# Editing a minibinder against a Calditrichota hemerythrin domain

The surface this binder covers is a stretch of helices flanked by loops from both ends of the target chain, mixing nonpolar side chains with histidines, lysines and arginines. The target is a hemerythrin domain-containing protein from Calditrichota, possibly just one domain of it. Every structure and binding outcome here is computed, and none is measured.

Target sequence: MKRSKYLIPLSWEHHAALVNANRVKRGLEIMAQEQIIREFIDYVWKTDLHPHFDREESVLATGADWQKVPEEFRRHMLDDHREFELLAKTIAEEDDTDRLREAMIRFSDLLDAHVRFEERQLFPAIEKVYDKTTLQRAGKELKKRHVPGCVIWKPEFWKK

Starting binder, 86 residues: MKFTKKQKEAIKLALESKKNKKAFKKMYELLKDDDYESFDELFELVDKNKDEFTDEEYEIIKNIFIPIYIFPGAFVEIYEFYFLNI

Here is the predicted structure of the unmutated complex.
């Protein structure tokens, strides 16, 4: 099934998010220094992910048509977004290296699972129940506010 | 565990796609009818065999396959956005 063109800006952002999730996973696998990975996650969270979640909640996940989406999916999206807020805070503040590493692993895994949930389950449900005019209006705003994700980062801690 | 013939061709096309739009289109035509489970299996096998790739090759493969892996319905639009603007 083809993605609605009105949701494509979010799918662009999801692509960047998954690239960065994979970078975190690789850095952890090759035992890059945890502080370097933490700084990357903090930057990506503040610059890319938190604003992306805010756009999803304020532009797309609102109004009468949103209430037509199964409650299970609506709750899943919001629960994940709130968990990311807690993880980001934990990652920024944790002094124990083992706990920091565990939080960063969880962050990477949750990001992959969350994007997969939105692209494979939530967005198809939205496309099924939203009126075209509602989706078009949201899409115009999402495209206008689209921010490309982090592409260039030094040091490239995910490489040996 | 070994890559299938189709998976080997997909990986070859992915590596060529960085500089070759025709390779990307061939890869899309090769994979467009696959289901999410087939994509999950491909990604897991790439990760299991990541030592067979340089770090650069691995990143190219993951970046190219992520659109197919997550949202095949947006694949062409994501390619045009990322690769035609580079």
């Amino acid at each position: 099934m083809k993605r609605s063109k009105y949701l494509i800006p979010l799918s662009w952002e999801h692509h960047a998010a998954l690239v960065n999730a994979n970078r975190v996973k690789r850095g952890l696998e090759i035992m890059a220094q945890e502080q370097i990975i933490r700084e990357f996650i903090d930057y990506v969270w503040k610059t890319d992910l938190h604003p992306h979640f805010d756009r999803e909640e304020s532009v797309l996940a609102t109004g009468a048509d949103w209430q037509k989406v199964p409650e299970e999916f609506r709750r899943h999206m919001l629960d994940d977004h709130r968990e990311f807020e807690l993880l980001a805070k934990t990652i920024a503040e944790e002094d124990d290296t083992d706990r920091l590493r565990e939080a960063m692993i969880r962050f990477s895994d949750l990001l992959d699972a969350h994007v997969r949930f939105e692209e494979r389950q939530l967005f198809p449900a939205i496309e099924k129940v939203y009126d075209k005019t509602t989706l078009q209006r949201a899409g115009k705003e999402l495209k206008k506010r689209h921010v490309p994700g982090c592409v260039i980062w030094k040091p490239e801690f995910w490489k040996k | 565990m070994k890559f299938t013939k189709k998976q080997k061709e997909a990986i070859k096309l992915a590596l060529e796609s960085k500089k070759n739009k025709k390779a990307f289109k061939k890869m899309y035509e090769l994979l467009k009818d696959d289901d999410y489970e087939s994509f999950d299996e491909l990604f897991e096998l790439v990760d299991k065999n990541k030592d067979e790739f340089t770090d650069e090759e691995y990143e190219i493969i993951k970046n190219i396959f992520i659109p197919i892996y997550i949202f095949p319905g947006a694949f062409v639009e994501i390619y045009e956005f990322y690769f035609l603007n580079i």

Each trial edits the template, the best design so far, and is compared with it. Residues belong to the binder unless marked as the target's.

## Trial 1: F43L and P67A

F43 sits in helix 3 and P67 in helix 4. The starting design has no reliable pose, so their contacts are unknown. Keep, cut, or indifferent?

Prediction: Keep; binding improves greatly, and this becomes the template.

A67 packs against target H15, while L43 grazes target R116. Removing proline may steady helix 4, though neither edit is tested alone.

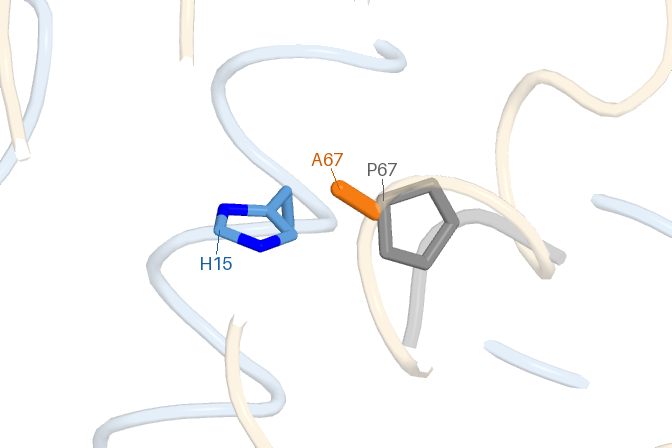
P67A beside target H15, with the old side chain gray, the new one orange and target residues blue. Each close-up shows one of several predicted models, with close polar atoms joined by dashes; the text follows the consensus of the predictions, so the two can differ.

## Trial 2: D34E and P72F

Both positions are in loops. D34 has no steady contact, and P72 brushes target M1. Is this a gain-of-binding variant?

Prediction: No, it loses binding heavily.

No dependable pose remains. Phenylalanine may be awkward in this loop, but such sparse contacts explain little.

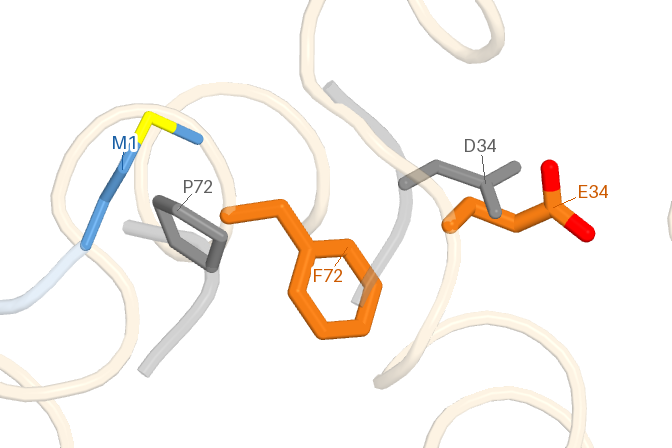
P72F and D34E with target M1, laid onto the template's pose.

## Trial 3: D40W and N63Y

D40 in helix 3 forms salt bridges with target R116 and R120. N63 in helix 4 has a backbone hydrogen bond to target H15 and packs against target V19. Do these edits reduce binding?

Prediction: Yes, sharply.

The binder no longer docks convincingly. Tryptophan cannot balance the arginines' charge, and tyrosine may crowd helix 4 off the surface.

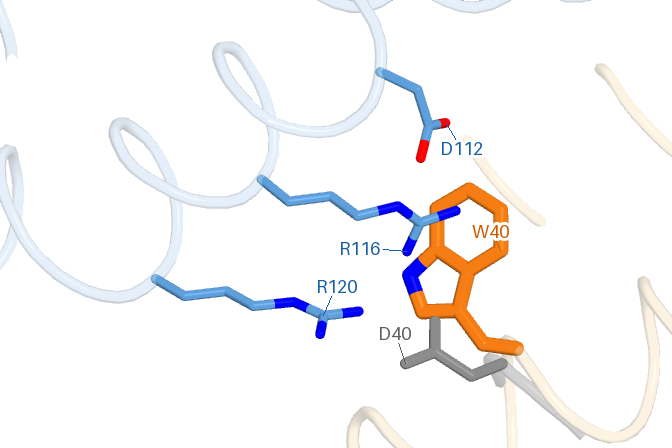
D40W with target D112, R116 and R120, laid onto the template's pose.

## Trial 4: Y36I and F81K

Y36 in helix 3 rests on target M1 and R120, and F81 in helix 5 on target W12. What is your call: keep, cut, or indifferent?

Prediction: Cut; binding is much worse.

The pose becomes uncertain. Both edits remove flat rings, which probably suit arginine and tryptophan better than a branched or charged chain does.

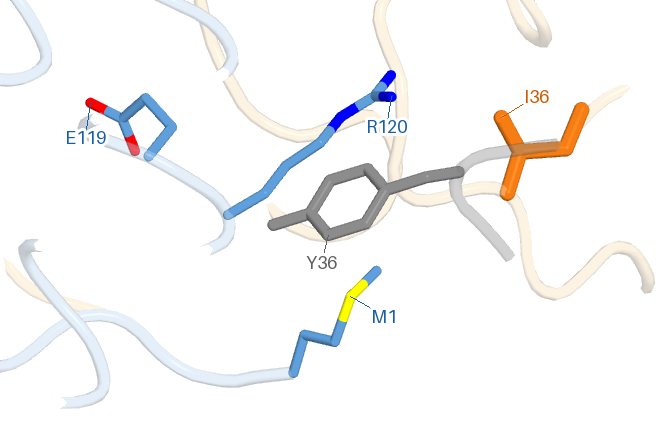
Y36I with target M1, E119 and R120, laid onto the template's pose.

## Trial 5: K62F and I66A

In helix 4, K62 hydrogen-bonds to target N22, and I66 packs against target H15 and L18. Should this pair count as a gain?

Prediction: Yes, it gains binding, and both edits join the template.

F62 lies against target N22, and A66 only skims target H15 and L18. D47 gains a salt bridge with target K25, though it also nears the like-charged target E29. Shedding a positive charge beside a basic surface may help, as may less bulk at 66.

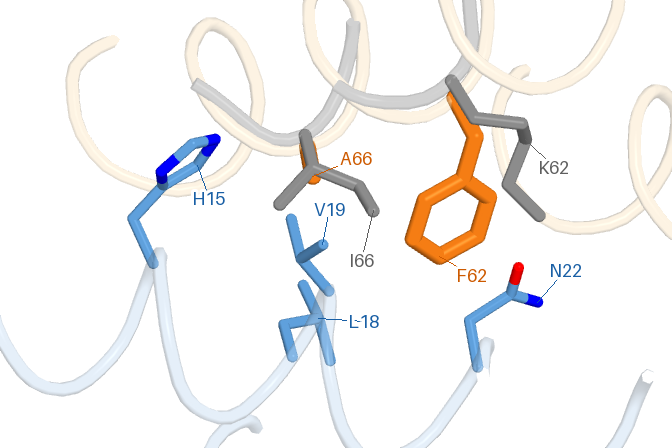
I66A and K62F with target H15, L18, V19 and N22.

## Trial 6: Y58Q and G73I

Y58 in helix 4 hydrogen-bonds to target N22 and leans on target R26. G73, in a loop, lightly touches target M1. Does binding drop?

Prediction: Yes, by a wide margin.

No trustworthy pose emerges. Glutamine lacks a ring to lay against arginine, and isoleucine may resist a backbone shape that glycine allows.

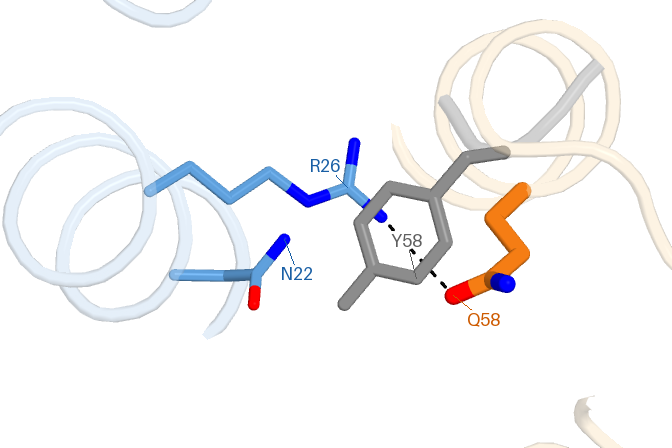
Y58Q with target N22 and R26.

## Trial 7: E56D and Y58L

E56 in helix 4 has no steady contact, while Y58 engages target N22 and R26. Keep, cut, or indifferent?

Prediction: Cut; binding worsens greatly.

The model cannot place the binder reliably. Y58L is the likelier cause, since leucine offers neither an aromatic face nor a hydroxyl.

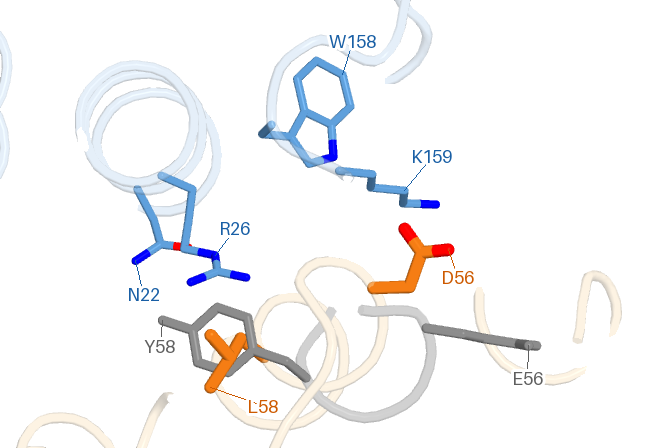
Y58L and E56D with target N22, R26, W158 and K159, laid onto the template's pose.

## Trial 8: E56D and A74N

Neither E56 nor the loop residue A74 holds a steady contact. Does this variant gain binding?

Prediction: Yes, it does, and both edits carry forward.

D56 forms a salt bridge with target K159. N74 packs against target K2 and R3 and hydrogen-bonds to the latter's backbone. G73 gains a backbone-to-backbone hydrogen bond with target M1, and E77 meets target I8. The pair appears to secure both ends of the target chain, and its success points further to Y58L as the trouble in trial 7.

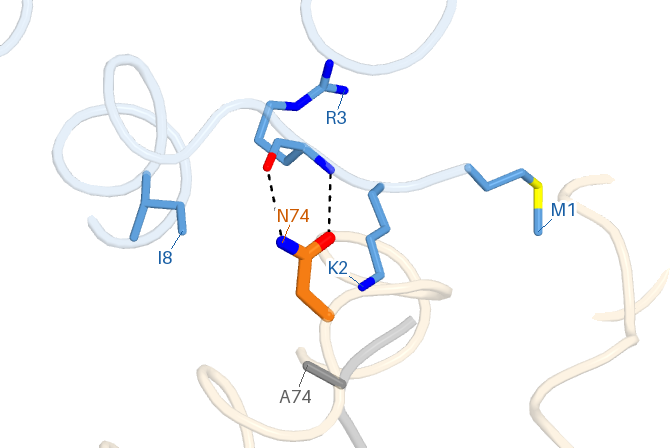
A74N with target M1, K2, R3 and I8.

## Trial 9: Y69F and N74H

Y69 in helix 4 packs against target L18, R116 and R120, hydrogen-bonding to the last. N74 holds target K2 and R3. Do these edits weaken binding?

Prediction: Yes, they weaken it.

H74 preserves asparagine's contacts and adds target I8. F69 still meets both arginines but loses the hydrogen bond and target L18, making the missing hydroxyl the more plausible cost.

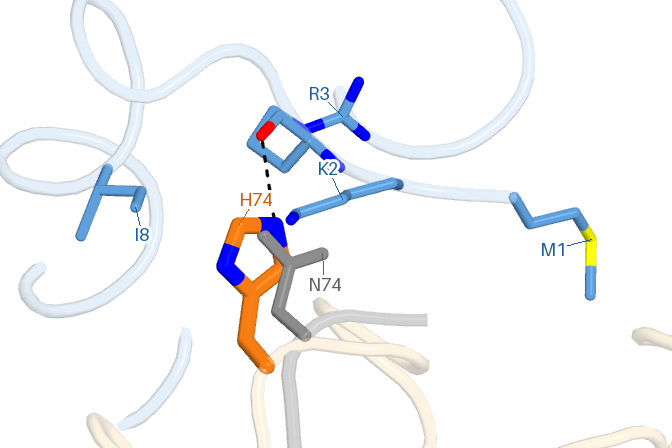
N74H with target M1, K2, R3 and I8.

## Trial 10: F71M and G73K

In the loop, F71 nestles against target I8, S11 and W12, and G73 bonds to the backbone of target M1. Would you keep, cut, or call it indifferent?

Prediction: Cut; binding falls steeply.

The pose is no longer credible. Methionine may fill the ring's place poorly, while lysine brings bulk and positive charge near the target's basic N-terminus.

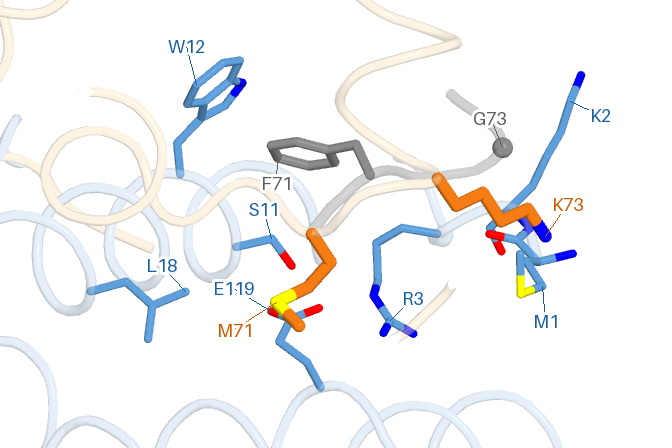
F71M and G73K with target M1, K2, R3, S11, W12, L18 and E119, laid onto the template's pose.

## Trial 11: I70T and F71W

I70 in helix 4 contacts target S11, H14, H15, L18 and E119. F71 covers target I8, S11 and W12. Is this a gain in binding?

Prediction: No, it is a loss.

T70 gives up target S11 and L18. W71 hydrogen-bonds to the backbone of target S11 but leaves target I8. A66 now packs on target L18 and I86 on target V151, yet G73 and N74 lose their hydrogen bonds to the target's N-terminus, and N74 leaves target K2. The larger ring may displace the loop, or threonine may underfill its site.

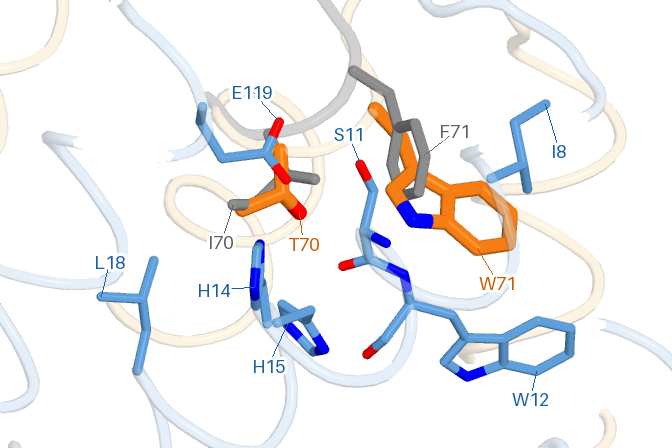
I70T and F71W with target I8, S11, W12, H14, H15, L18 and E119.

## Trial 12: P72M and F81H

P72 now packs against target M1, and F81 against target W12. Does this pair reduce binding?

Prediction: No, binding roughly holds, and the template stays.

M72 makes no steady contact, while H81 still rests on target W12. Proline's contact seems dispensable, and another ring apparently serves at 81.

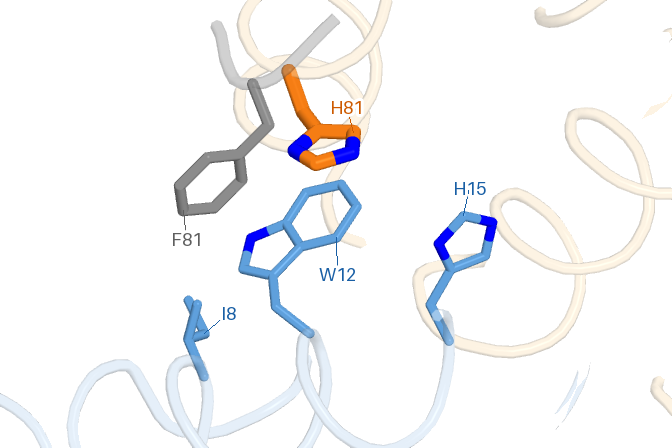
F81H with target I8, W12 and H15.

## Trial 13: F62V and N74D

F62 lies on target N22. N74 touches target K2 and R3, bonding to the latter's backbone. Keep, cut, or indifferent?

Prediction: Cut; binding is far worse.

No clear pose survives. Valine covers less surface and favors helices less. Aspartate might seem suited to basic neighbors, but its side chain cannot donate a hydrogen bond, which may matter here.

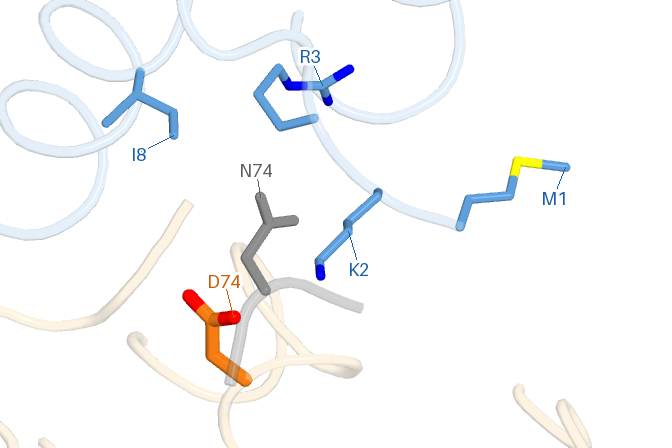
N74D with target M1, K2, R3 and I8.

## Trial 14: Y58H and N74Y

Y58 packs against target N22 and R26 and hydrogen-bonds to the former. N74 sits against target K2 and R3. Should we expect a gain?

Prediction: No, binding suffers a large loss.

Docking is again unreliable. Histidine may lack tyrosine's reach at 58, and tyrosine may be too large at 74.

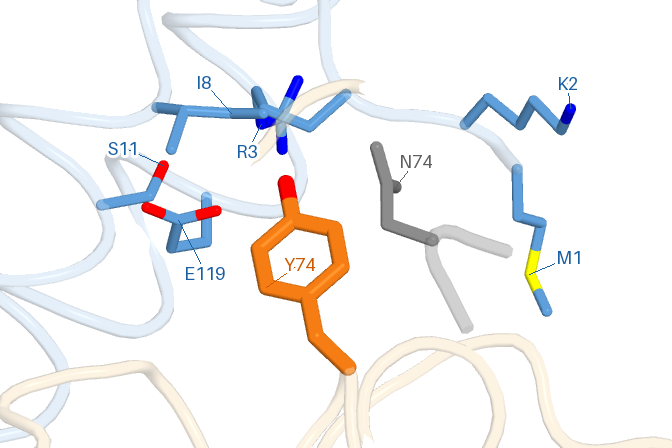
N74Y with target M1, K2, R3, I8, S11 and E119, laid onto the template's pose.

## Trial 15: D55E and P72Q

D55 in helix 4 forms a salt bridge with target R26, packs against target K159 and hydrogen-bonds to the backbone of target K160. P72 touches target M1. Is binding reduced?

Prediction: Yes, it is.

E55 retains the salt bridge and packing but loses the hydrogen bond, perhaps because it is too long. Q72 shifts to target R120, and Y36 leaves target M1, so either edit could contribute.

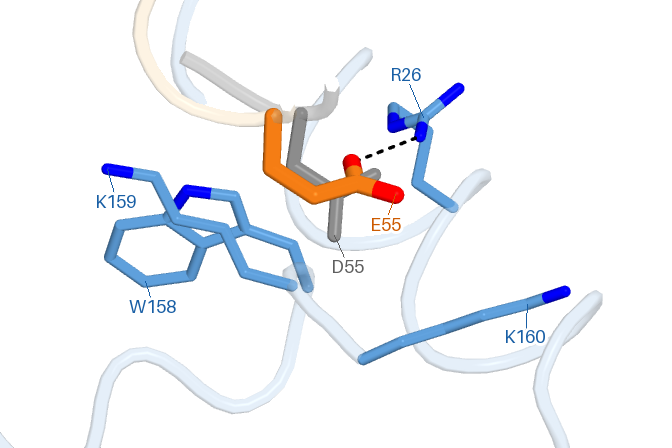
D55E with target R26, W158, K159 and K160.

## Trial 16: F62L and A66S

F62 packs against target N22, and A66 skims target H15 and L18. Your call: keep, cut, or indifferent?

Prediction: Cut; binding worsens markedly.

L62 still meets target N22, and S66 hydrogen-bonds to target H15. These contacts do not explain so large a drop, though losing the ring or burying a polar group may be costly.

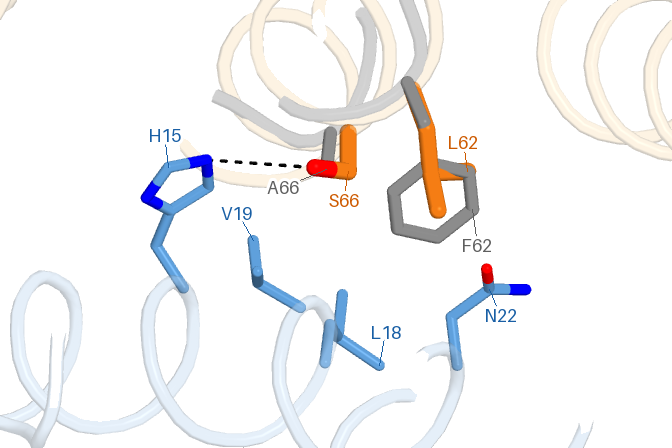
F62L and A66S with target H15, L18, V19 and N22.

## What this target wants

The best design comes from trial 8 and carries F43L, E56D, K62F, I66A, P67A and A74N. It has a confidently modelled interface and is predicted to bind far better than the start.

Final binder: MKFTKKQKEAIKLALESKKNKKAFKKMYELLKDDDYESFDELLELVDKNKDEFTDDEYEIIFNIFAAIYIFPGNFVEIYEFYFLNI

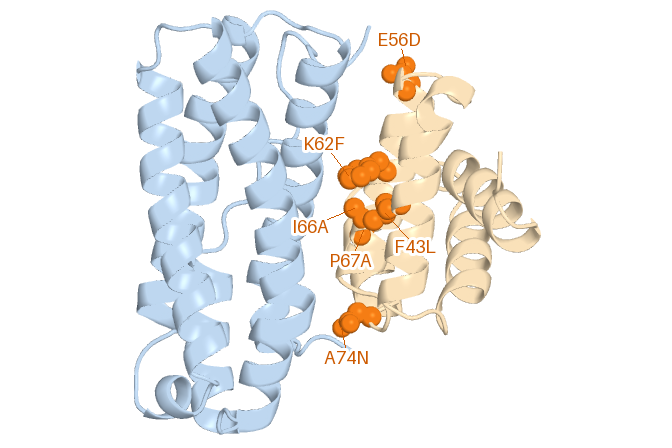
The final complex, with the target pale blue, the binder pale orange and side chains that differ from the start as orange spheres.

The predictions favor acidic side chains facing the target's basic ones: D40 at target R116 and R120, D47 at target K25, D55 at target R26, D56 at target K159, and E59 at target R23 and K159.

Helix 4 carries the center. Here the favored pattern is tyrosine at 58 and 69 for packing and hydrogen bonding, phenylalanine at 62, and a compact N63, A66 and A67 near target H15. Nonpolar I70 and F71 cover the patch from target I8 to L18, while G73 and N74 hold the target's N-terminal backbone. At the edges, Y36 rests on target M1 and R120, and a ring at 81, phenylalanine or histidine, meets target W12.

Because edits come in pairs, each preference is an inference. Still, the predictions argue against replacing Y58, trading F62 for an aliphatic residue, removing the charge at 40, lengthening D55, resizing F71, adding a side chain at 73, or swapping N74 for an acid or a large ring.